Swapping side chains on a minibinder for a DUF982 protein

The starting design was an 85-residue minibinder that sat with its second strand paired against a strand of the target, a DUF982 domain-containing protein from an unclassified Mesorhizobium. Every structure and binding effect described here was predicted by computer, not measured.

Target sequence: MNAEDFSSPVFVRRSIYMVQEIANLADAIDFLNDWPEDQQDLIHLAALRACLDACDGQKPLSAARHAFLDFAKHSEILEDPMSAMKWIAACKKARA

Starting design: MSEREIILIYFNVKAKEPSKKDKNFYVLVPVSKLEEEGFFEKSLKEIRKNFGGEIAYIYMQIEVVESEEELLKAMEKFKKEILKQ

Predicted starting complex, target first:
């Protein structure tokens, strides 16, 4: 088994209330393969290539995680559940 | 505000293909959001969108959390419970 876990998971927002845990190369590759084709730019390609190379043993896992993290930041989907909780708690009018 | 009551919903999605790893999703909503019609249907639709395969099972766990510390503990607890499956 060579699908080692990332040093820490990356969390990505799927919708306003939902985040997905990306904990390993398989998660990252699946997510990148499902990304909309019209949004598959050079940063998406770099992330996918890095993850595939890490899966083949050609790159360290940390490089794949870093590239995926860059993709998530670029796509504005990087979302820690802790941040999401604070955001929801701060949204007063719909819940008061 | 100090911690308002938040519902943490954990979804563990198992593929029919044995070689595919589980996918984990977390939903965080105020308690009042659960009363909205179609809330769970929207969540399941989002999970099925771009899942990329057939789903065998979806395990769902729900917990009320009032702090960041409780959130982290609940997430660890849910993952430990899945490992027992």
């Amino acid at each position: 088994m060579n699908a080692e876990d990332f040093s820490s998971p990356v969390f990505v927002r799927r919708s306003i209330y939902m985040v997905q845990e990306i904990a390993n190369l398989a998660d990252a590759i699946d997510f990148l393969n499902d990304w909309p084709e019209d949004q598959q730019d050079l940063i998406h390609l770099a992330a996918l290539r890095a993850c595939l190379d890490a899966c083949d043993g050609q790159k360290p896992l940390s490089a794949a995680r870093h590239a995926f993290l860059d993709f998530a930041k670029h796509s504005e989907i990087l979302e820690d559940p802790m941040s999401a909780m604070k955001w929801i708690a701060a949204c007063k009018k719909a819940r008061a | 505000m100090s911690e308002r009551e938040i519902i943490l919903i954990y979804f563990n999605v198992k593929a029919k293909e044995p070689s595919k790893k589980d996918k984990n999703f977390y939903v965080l909503v105020p308690v009042s959001k659960l009363e909205e019609e179609g809330f769970f249907e929207k969540s399941l639709k989002e999970i099925r969108k771009n899942f990329g395969g057939e789903i065998a099972y979806i395990y769902m766990q729900i917990e009320v959390v009032e702090s960041e510390e409780e959130l982290l503990k609940a997430m660890e607890k849910f993952k430990k419970e899945i490992l027992k499956q």

Binder Asn24, Tyr26 and Leu28 made backbone hydrogen bonds to target Glu21, Val19 and Tyr17, respectively. On one side, the binder's second helix covered target Arg14, Ser15 and Met18. On the other, its third helix and Ile6 lay against a largely nonpolar patch including target Pro81, Met82, Met85 and Ile88. Each new design was made from the best so far, the working design, and compared with it.

Design 1. The swaps were D22E, Y26F and L28N. Besides pairing with the target strand, binder Tyr26 had rested on target Phe11 and Leu28 on Pro81; Asp22 had only grazed target Asp27. The predicted effect on affinity was strongly detrimental. The binder shifted, Phe26 moved onto target Trp87 and Ile88, and Asn28 lost the backbone bond to target Tyr17. A polar amide probably suited this greasy spot poorly.

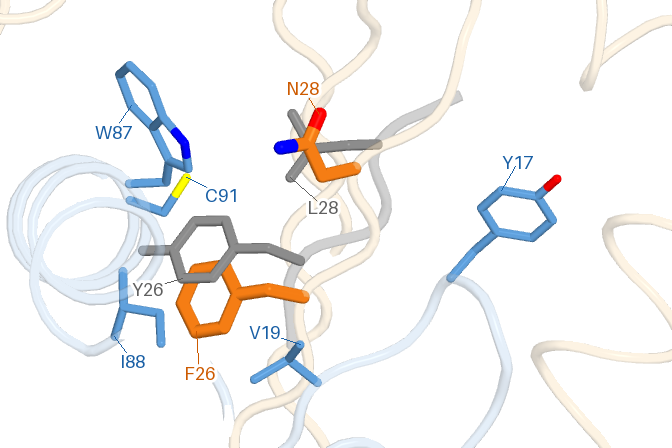
Y26F and L28N near target Tyr17, Val19, Trp87 and Ile88, with the old binder laid onto the new pose (old side chains gray, new ones orange, target residues blue). Only one of the repeated predictions is pictured each time, with dashes for its possible hydrogen bonds; the description keeps to bonds found in a majority of the models.

Design 2. This combined R4F, N24M and Y26L. Binder Arg4 had brushed target Lys92, Asn24 had hydrogen-bonded to Glu21, and Tyr26 had leaned on Phe11. The variant was predicted to bind far worse, and no reliable placement emerged. Altering two residues of the pairing strand at once may have unsettled it.

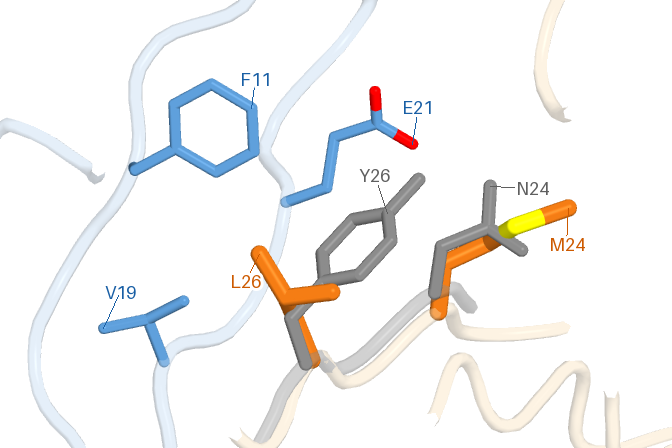
Y26L and N24M with target Phe11, Val19 and Glu21.

Design 3. Next came K21Q, S43Q and N50F. Binder Lys21 had touched target Ala26, Ser43 had hardly reached Met18, and Asn50 had lain against Asp34. Predicted affinity came out ahead, making this the working design. Binder Gln21 added target Met1, Gln43 settled against Met18, and Phe50 covered Arg14 and Met18. Burying more of the flexible, nonpolar Met18 plausibly helped, though no swap was tested alone.

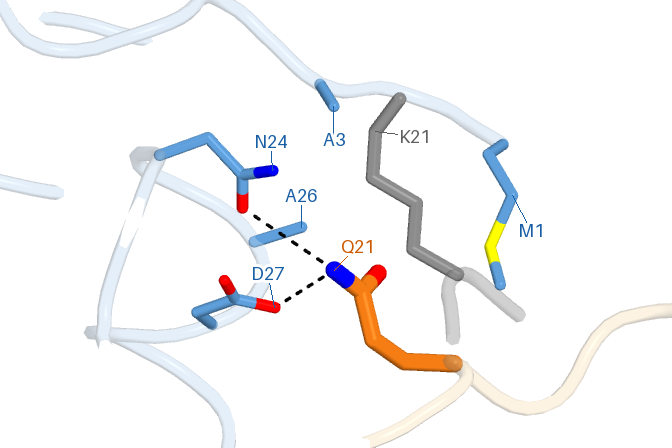
K21Q with target Met1, Asn24, Ala26 and Asp27.

Design 4. The swaps were V27I, F39R and L71F. Binder Val27 had contacted target Tyr17 and Met18, Phe39 had met Tyr17, and Leu71 had sat on Pro81 and Met85. The expected effect on affinity was a large loss. Binder Ile27 and Arg39 both gave up target Tyr17, while Phe71 traded Met85 for Met82. Stripping nonpolar cover from the tyrosine ring was one likely cost.

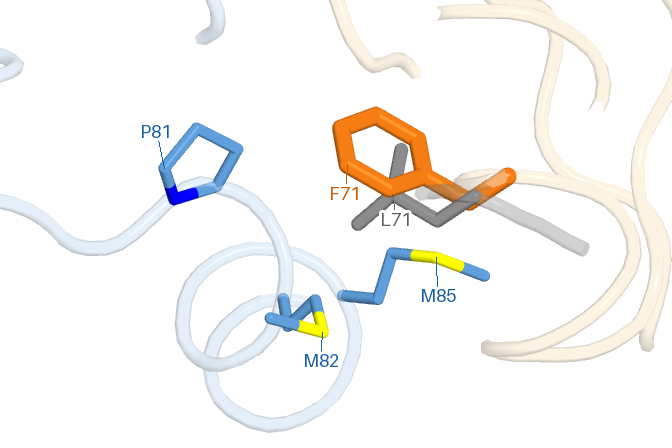
L71F with target Pro81, Met82 and Met85.

Design 5. This paired S32P with V65A. Neither binder residue had steadily touched the target in the working design. The modelled interface bound worse. The replacements made no steady contact either, so the contacts offered no explanation. Proline in a helix, or a smaller side chain in a strand, may have weakened the binder's own fold.

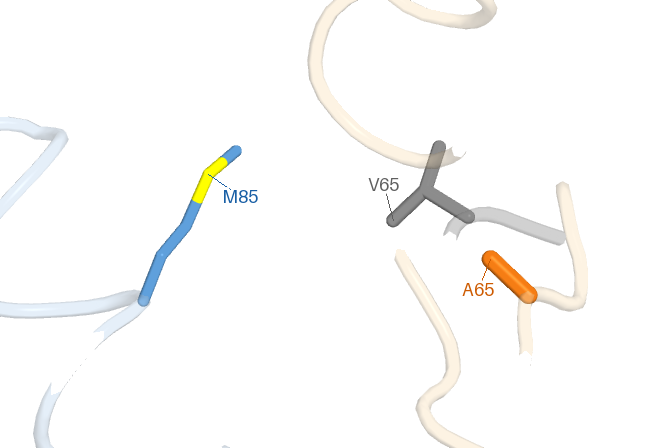
V65A with target Met85.

Design 6. Here the swaps were V29A and F50Y. Binder Val29 had lain on target Tyr17, and Phe50 on Arg14 and Met18. Computed affinity came out ahead, and both swaps were carried forward. Binder Ala29 still reached target Tyr17, while Tyr50 kept the ring's contacts and added a hydrogen bond to the Arg14 backbone. Binder Leu28 also moved from target Ile88 to Pro81 and Met85. The new bond or the repacking could have contributed.

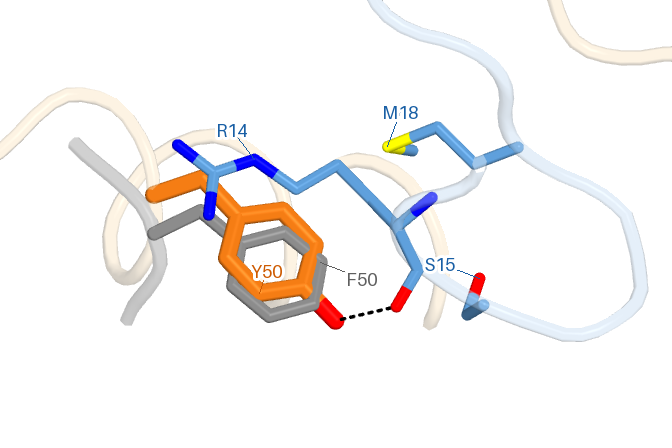
F50Y with target Arg14, Ser15 and Met18.

Design 7. Q43F, I47T and Y50D all fell in the binder's second helix. Gln43 had skimmed target Tyr17 and Met18, Ile47 had pressed on Met18, and Tyr50 had spanned Arg14 and Met18. The predicted effect was severely detrimental. Binder Phe43 met target Met18, but Thr47 scarcely did. Asp50 formed a salt bridge with target Arg14 while sitting near the like-charged Asp34. The ion pair apparently could not offset that repulsion and the lost packing.

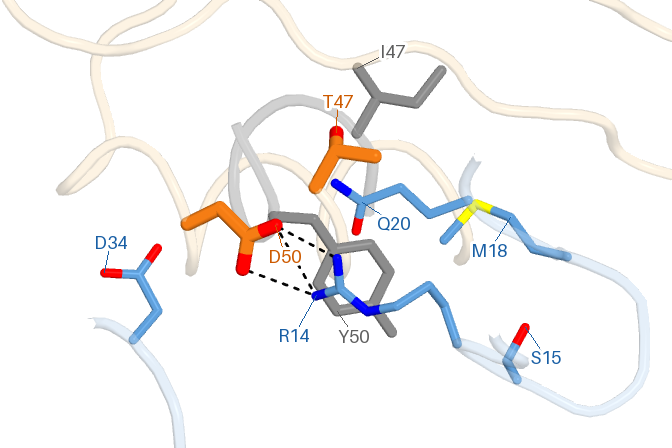
Y50D and I47T with target Arg14, Ser15, Met18 and Asp34.

Design 8. The swaps were Q21N, I47V and Y50F. Binder Gln21 had touched target Ala26, Ile47 and Tyr50 had shared Met18, and Tyr50 had bonded to the Arg14 backbone. The variant was predicted to bind about the same, so the working design stayed. Binder Asn21 hydrogen-bonded to target Asn24, and Val47 and Phe50 still covered Met18. This suggested that the ring at position 50 mattered more than its hydroxyl, unless another swap compensated.

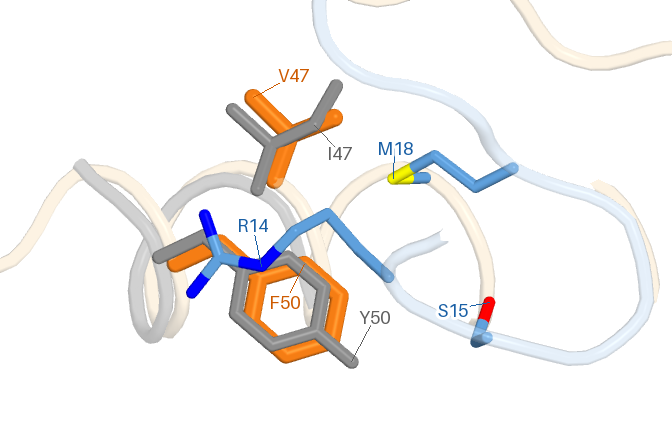
Y50F and I47V with target Arg14, Ser15 and Met18.

Design 9. This combined L28K, F39Y and Y50E. Binder Leu28 had paired with target Tyr17 and nestled against Pro81 and Met85, Phe39 had touched Tyr17, and Tyr50 had covered Arg14 and Met18. Predicted affinity fell far behind, with no trustworthy binding arrangement. Charges at two nonpolar contact sites were the likely trouble, since burying a charge means stripping away its water.

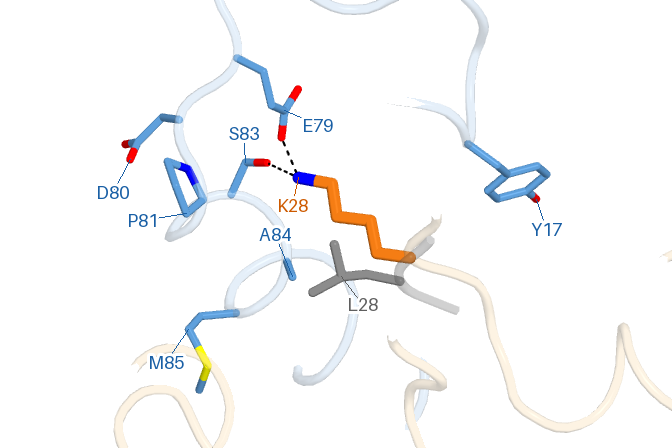
L28K with target Tyr17, Pro81, Ala84 and Met85.

Design 10. The swaps were N24G and M75F. Binder Asn24 had held target Glu21 through both backbone and side chain, and Met75 had touched Phe11 and Pro81. The computed effect on affinity was detrimental. Binder Gly24 kept only the backbone bond, Phe75 lost target Phe11, and Leu28 left Pro81 and Met85. Either the missing amide or a rigid ring replacing a pliable methionine could have been responsible.

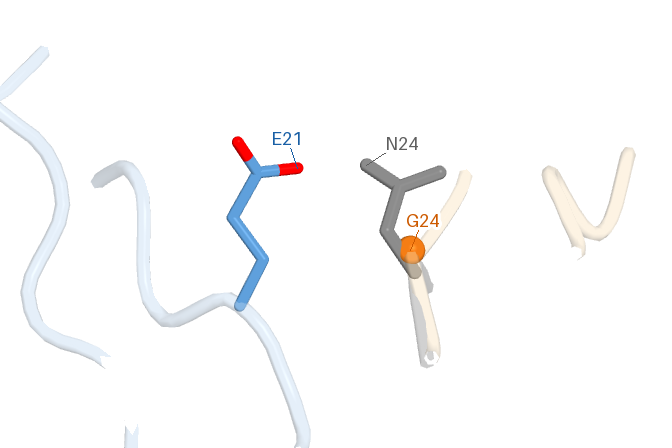
N24G with target Glu21.

Design 11. Next were Q21R and L72P. Binder Gln21 had rested on target Ala26, and Leu72 on Met82. The interface was expected to bind worse. Binder Arg21 gained a salt bridge to target Asp5 and Pro72 still touched Met82, but Glu68 lost Met82 and Leu28 slid toward target Trp87 and Ile88. Proline, which lacks the backbone hydrogen a helix needs, may have distorted the third helix.

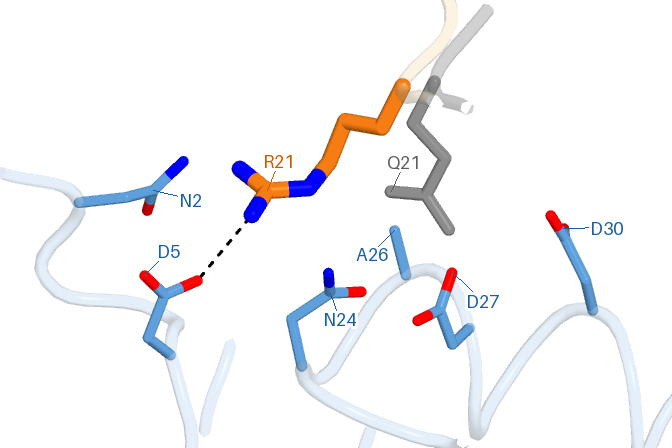
Q21R with target Asp5, Asn24, Ala26 and Asp27.

Design 12. The swaps were R4Q, K23R and L71R. Binder Arg4 had grazed target Lys92, Lys23 had formed a salt bridge with Asp30, and Leu71 had sat among Pro81, Met82 and Met85. Modelled affinity came out far behind. Binder Gln4 touched target Arg95 and Arg23 kept the bridge, but Arg71 made only glancing contact. The binder shifted, pulling its Ile6 and Leu28 off target Met85. A charge facing that nonpolar patch seemed the likeliest cause.

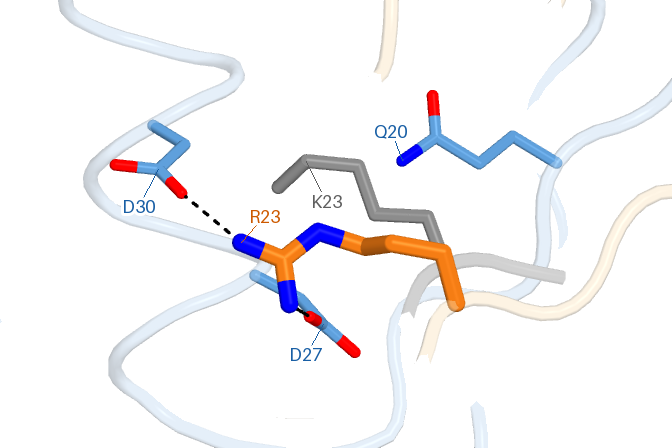
K23R with target Gln20, Asp27 and Asp30.

Design 13. This combined R4L, K23Y and Y26M. Binder Arg4 had been just within reach of target Lys92, Lys23 had paired with Asp30, and Tyr26 had lain on Phe11 and Pro81. The predicted effect was detrimental. Binder Leu4 leaned on target Lys92, Tyr23 hydrogen-bonded to Asp30, and Met26 kept the old contacts and added packing on Val19. Losing the salt bridge or the aromatic ring perhaps outweighed those additions.

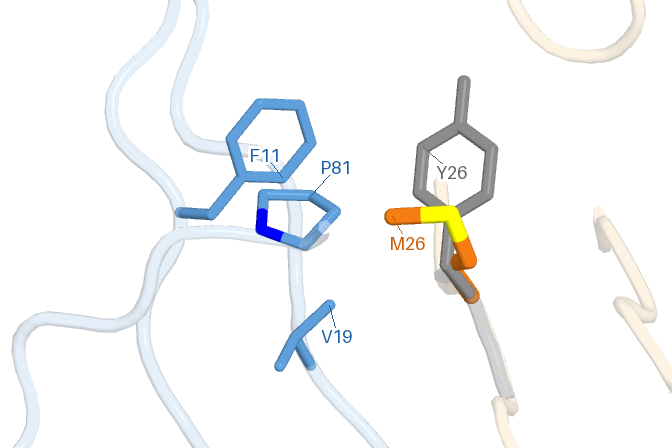
Y26M with target Phe11, Val19 and Pro81.

Design 14. The swaps were Q21N, E46L and E66R. Binder Gln21 had touched target Ala26, Glu46 had hydrogen-bonded to Ser15 while lying on Met18, and Glu66 had made no steady contact. The variant was predicted to bind better and became the working design. Binder Leu46 stayed on target Met18, Asn21 made only faint contacts, Arg66 made no steady one, and Lys23 gained a bridge to target Asp27. Leucine plausibly suited the methionine better than a carboxylate had, though the credit could not be divided.

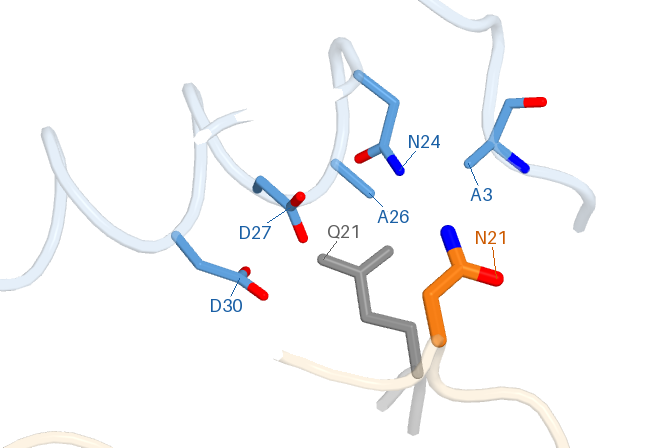
Q21N with target Asn24, Ala26, Asp27 and Asp30.

Design 15. Next came S19D, F25G and P30A. Binder Ser19 had had no steady partner, Phe25 had covered target Met18 and Gln20, and Pro30 had met Ile88 and Lys92. Expected affinity fell far behind, and the binder could not be placed with confidence. Glycine removed a large contact surface and probably loosened the pairing strand too.

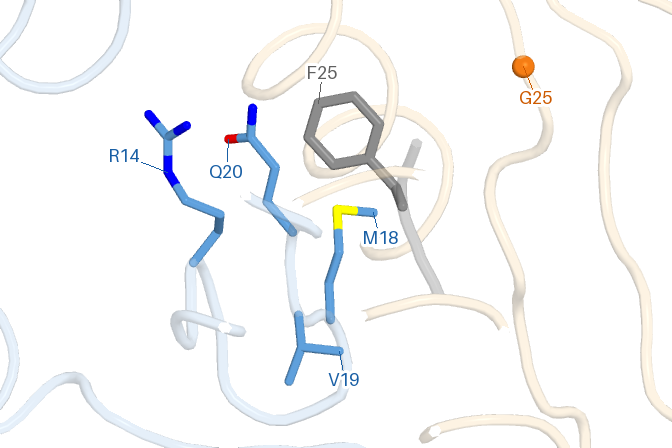
F25G with target Arg14, Met18, Val19 and Gln20, the variant laid onto the earlier design's pose.

Design 16. This paired S2F with I6L. Binder Ser2 had made no steady contact, while Ile6 had lain against target Met85 and Ile88. The predicted effect on affinity was detrimental. Binder Phe2 reached target Ile88, but Leu6 lost its hold, and binder Leu28 and Glu68 both left Met85. Isoleucine's branching, well suited to strands, may have been what kept this corner seated.

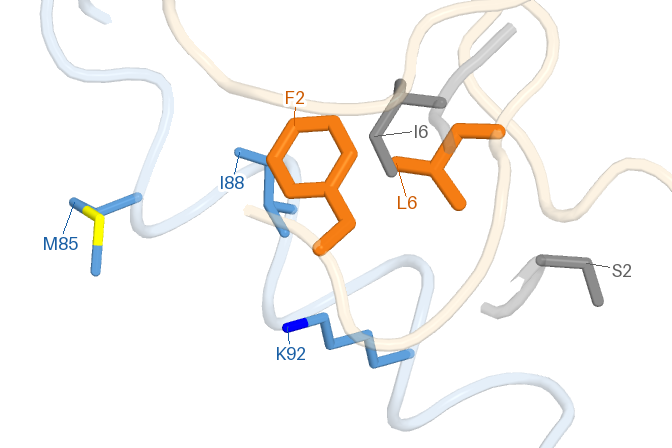
I6L and S2F with target Met85, Ile88 and Lys92.

The best overall was design 14, which had a confidently modelled interface and was predicted to bind far better than the start. It carried K21N, V29A, S43Q, E46L, N50Y and E66R.

Final design: MSEREIILIYFNVKAKEPSKNDKNFYVLAPVSKLEEEGFFEKQLKLIRKYFGGEIAYIYMQIEVVRSEEELLKAMEKFKKEILKQ

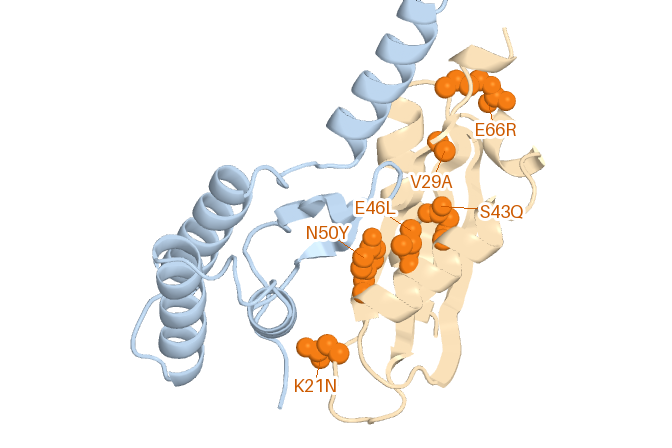
The whole final complex, with the target pale blue, the binder pale orange, and side chains that differ from the start as orange spheres.

The predictions favored a binder that paired with target Tyr17, Val19 and Glu21 and covered the nonpolar surfaces on both sides. Along the binder's strand, that meant a positive charge at 23 for target Asp27 and Asp30, asparagine at 24 for Glu21, aromatic rings at 25 and 26, and leucine at 28. Target Met18 was best served by nonpolar side chains at binder 46 and 47 and a ring at 50, with binder Phe39 covering target Tyr17. The patch from target Pro81 to Ile88 suited binder Ile6, Leu71, Leu72 and Met75.

Because swaps always came in groups, the warnings are inferences. The predictions disfavored designs with polar or charged side chains at binder 28, charges at 39, 50 or 71, glycine in the pairing strand, or new prolines in helices. A new salt bridge did not rescue a design that gave up nonpolar packing.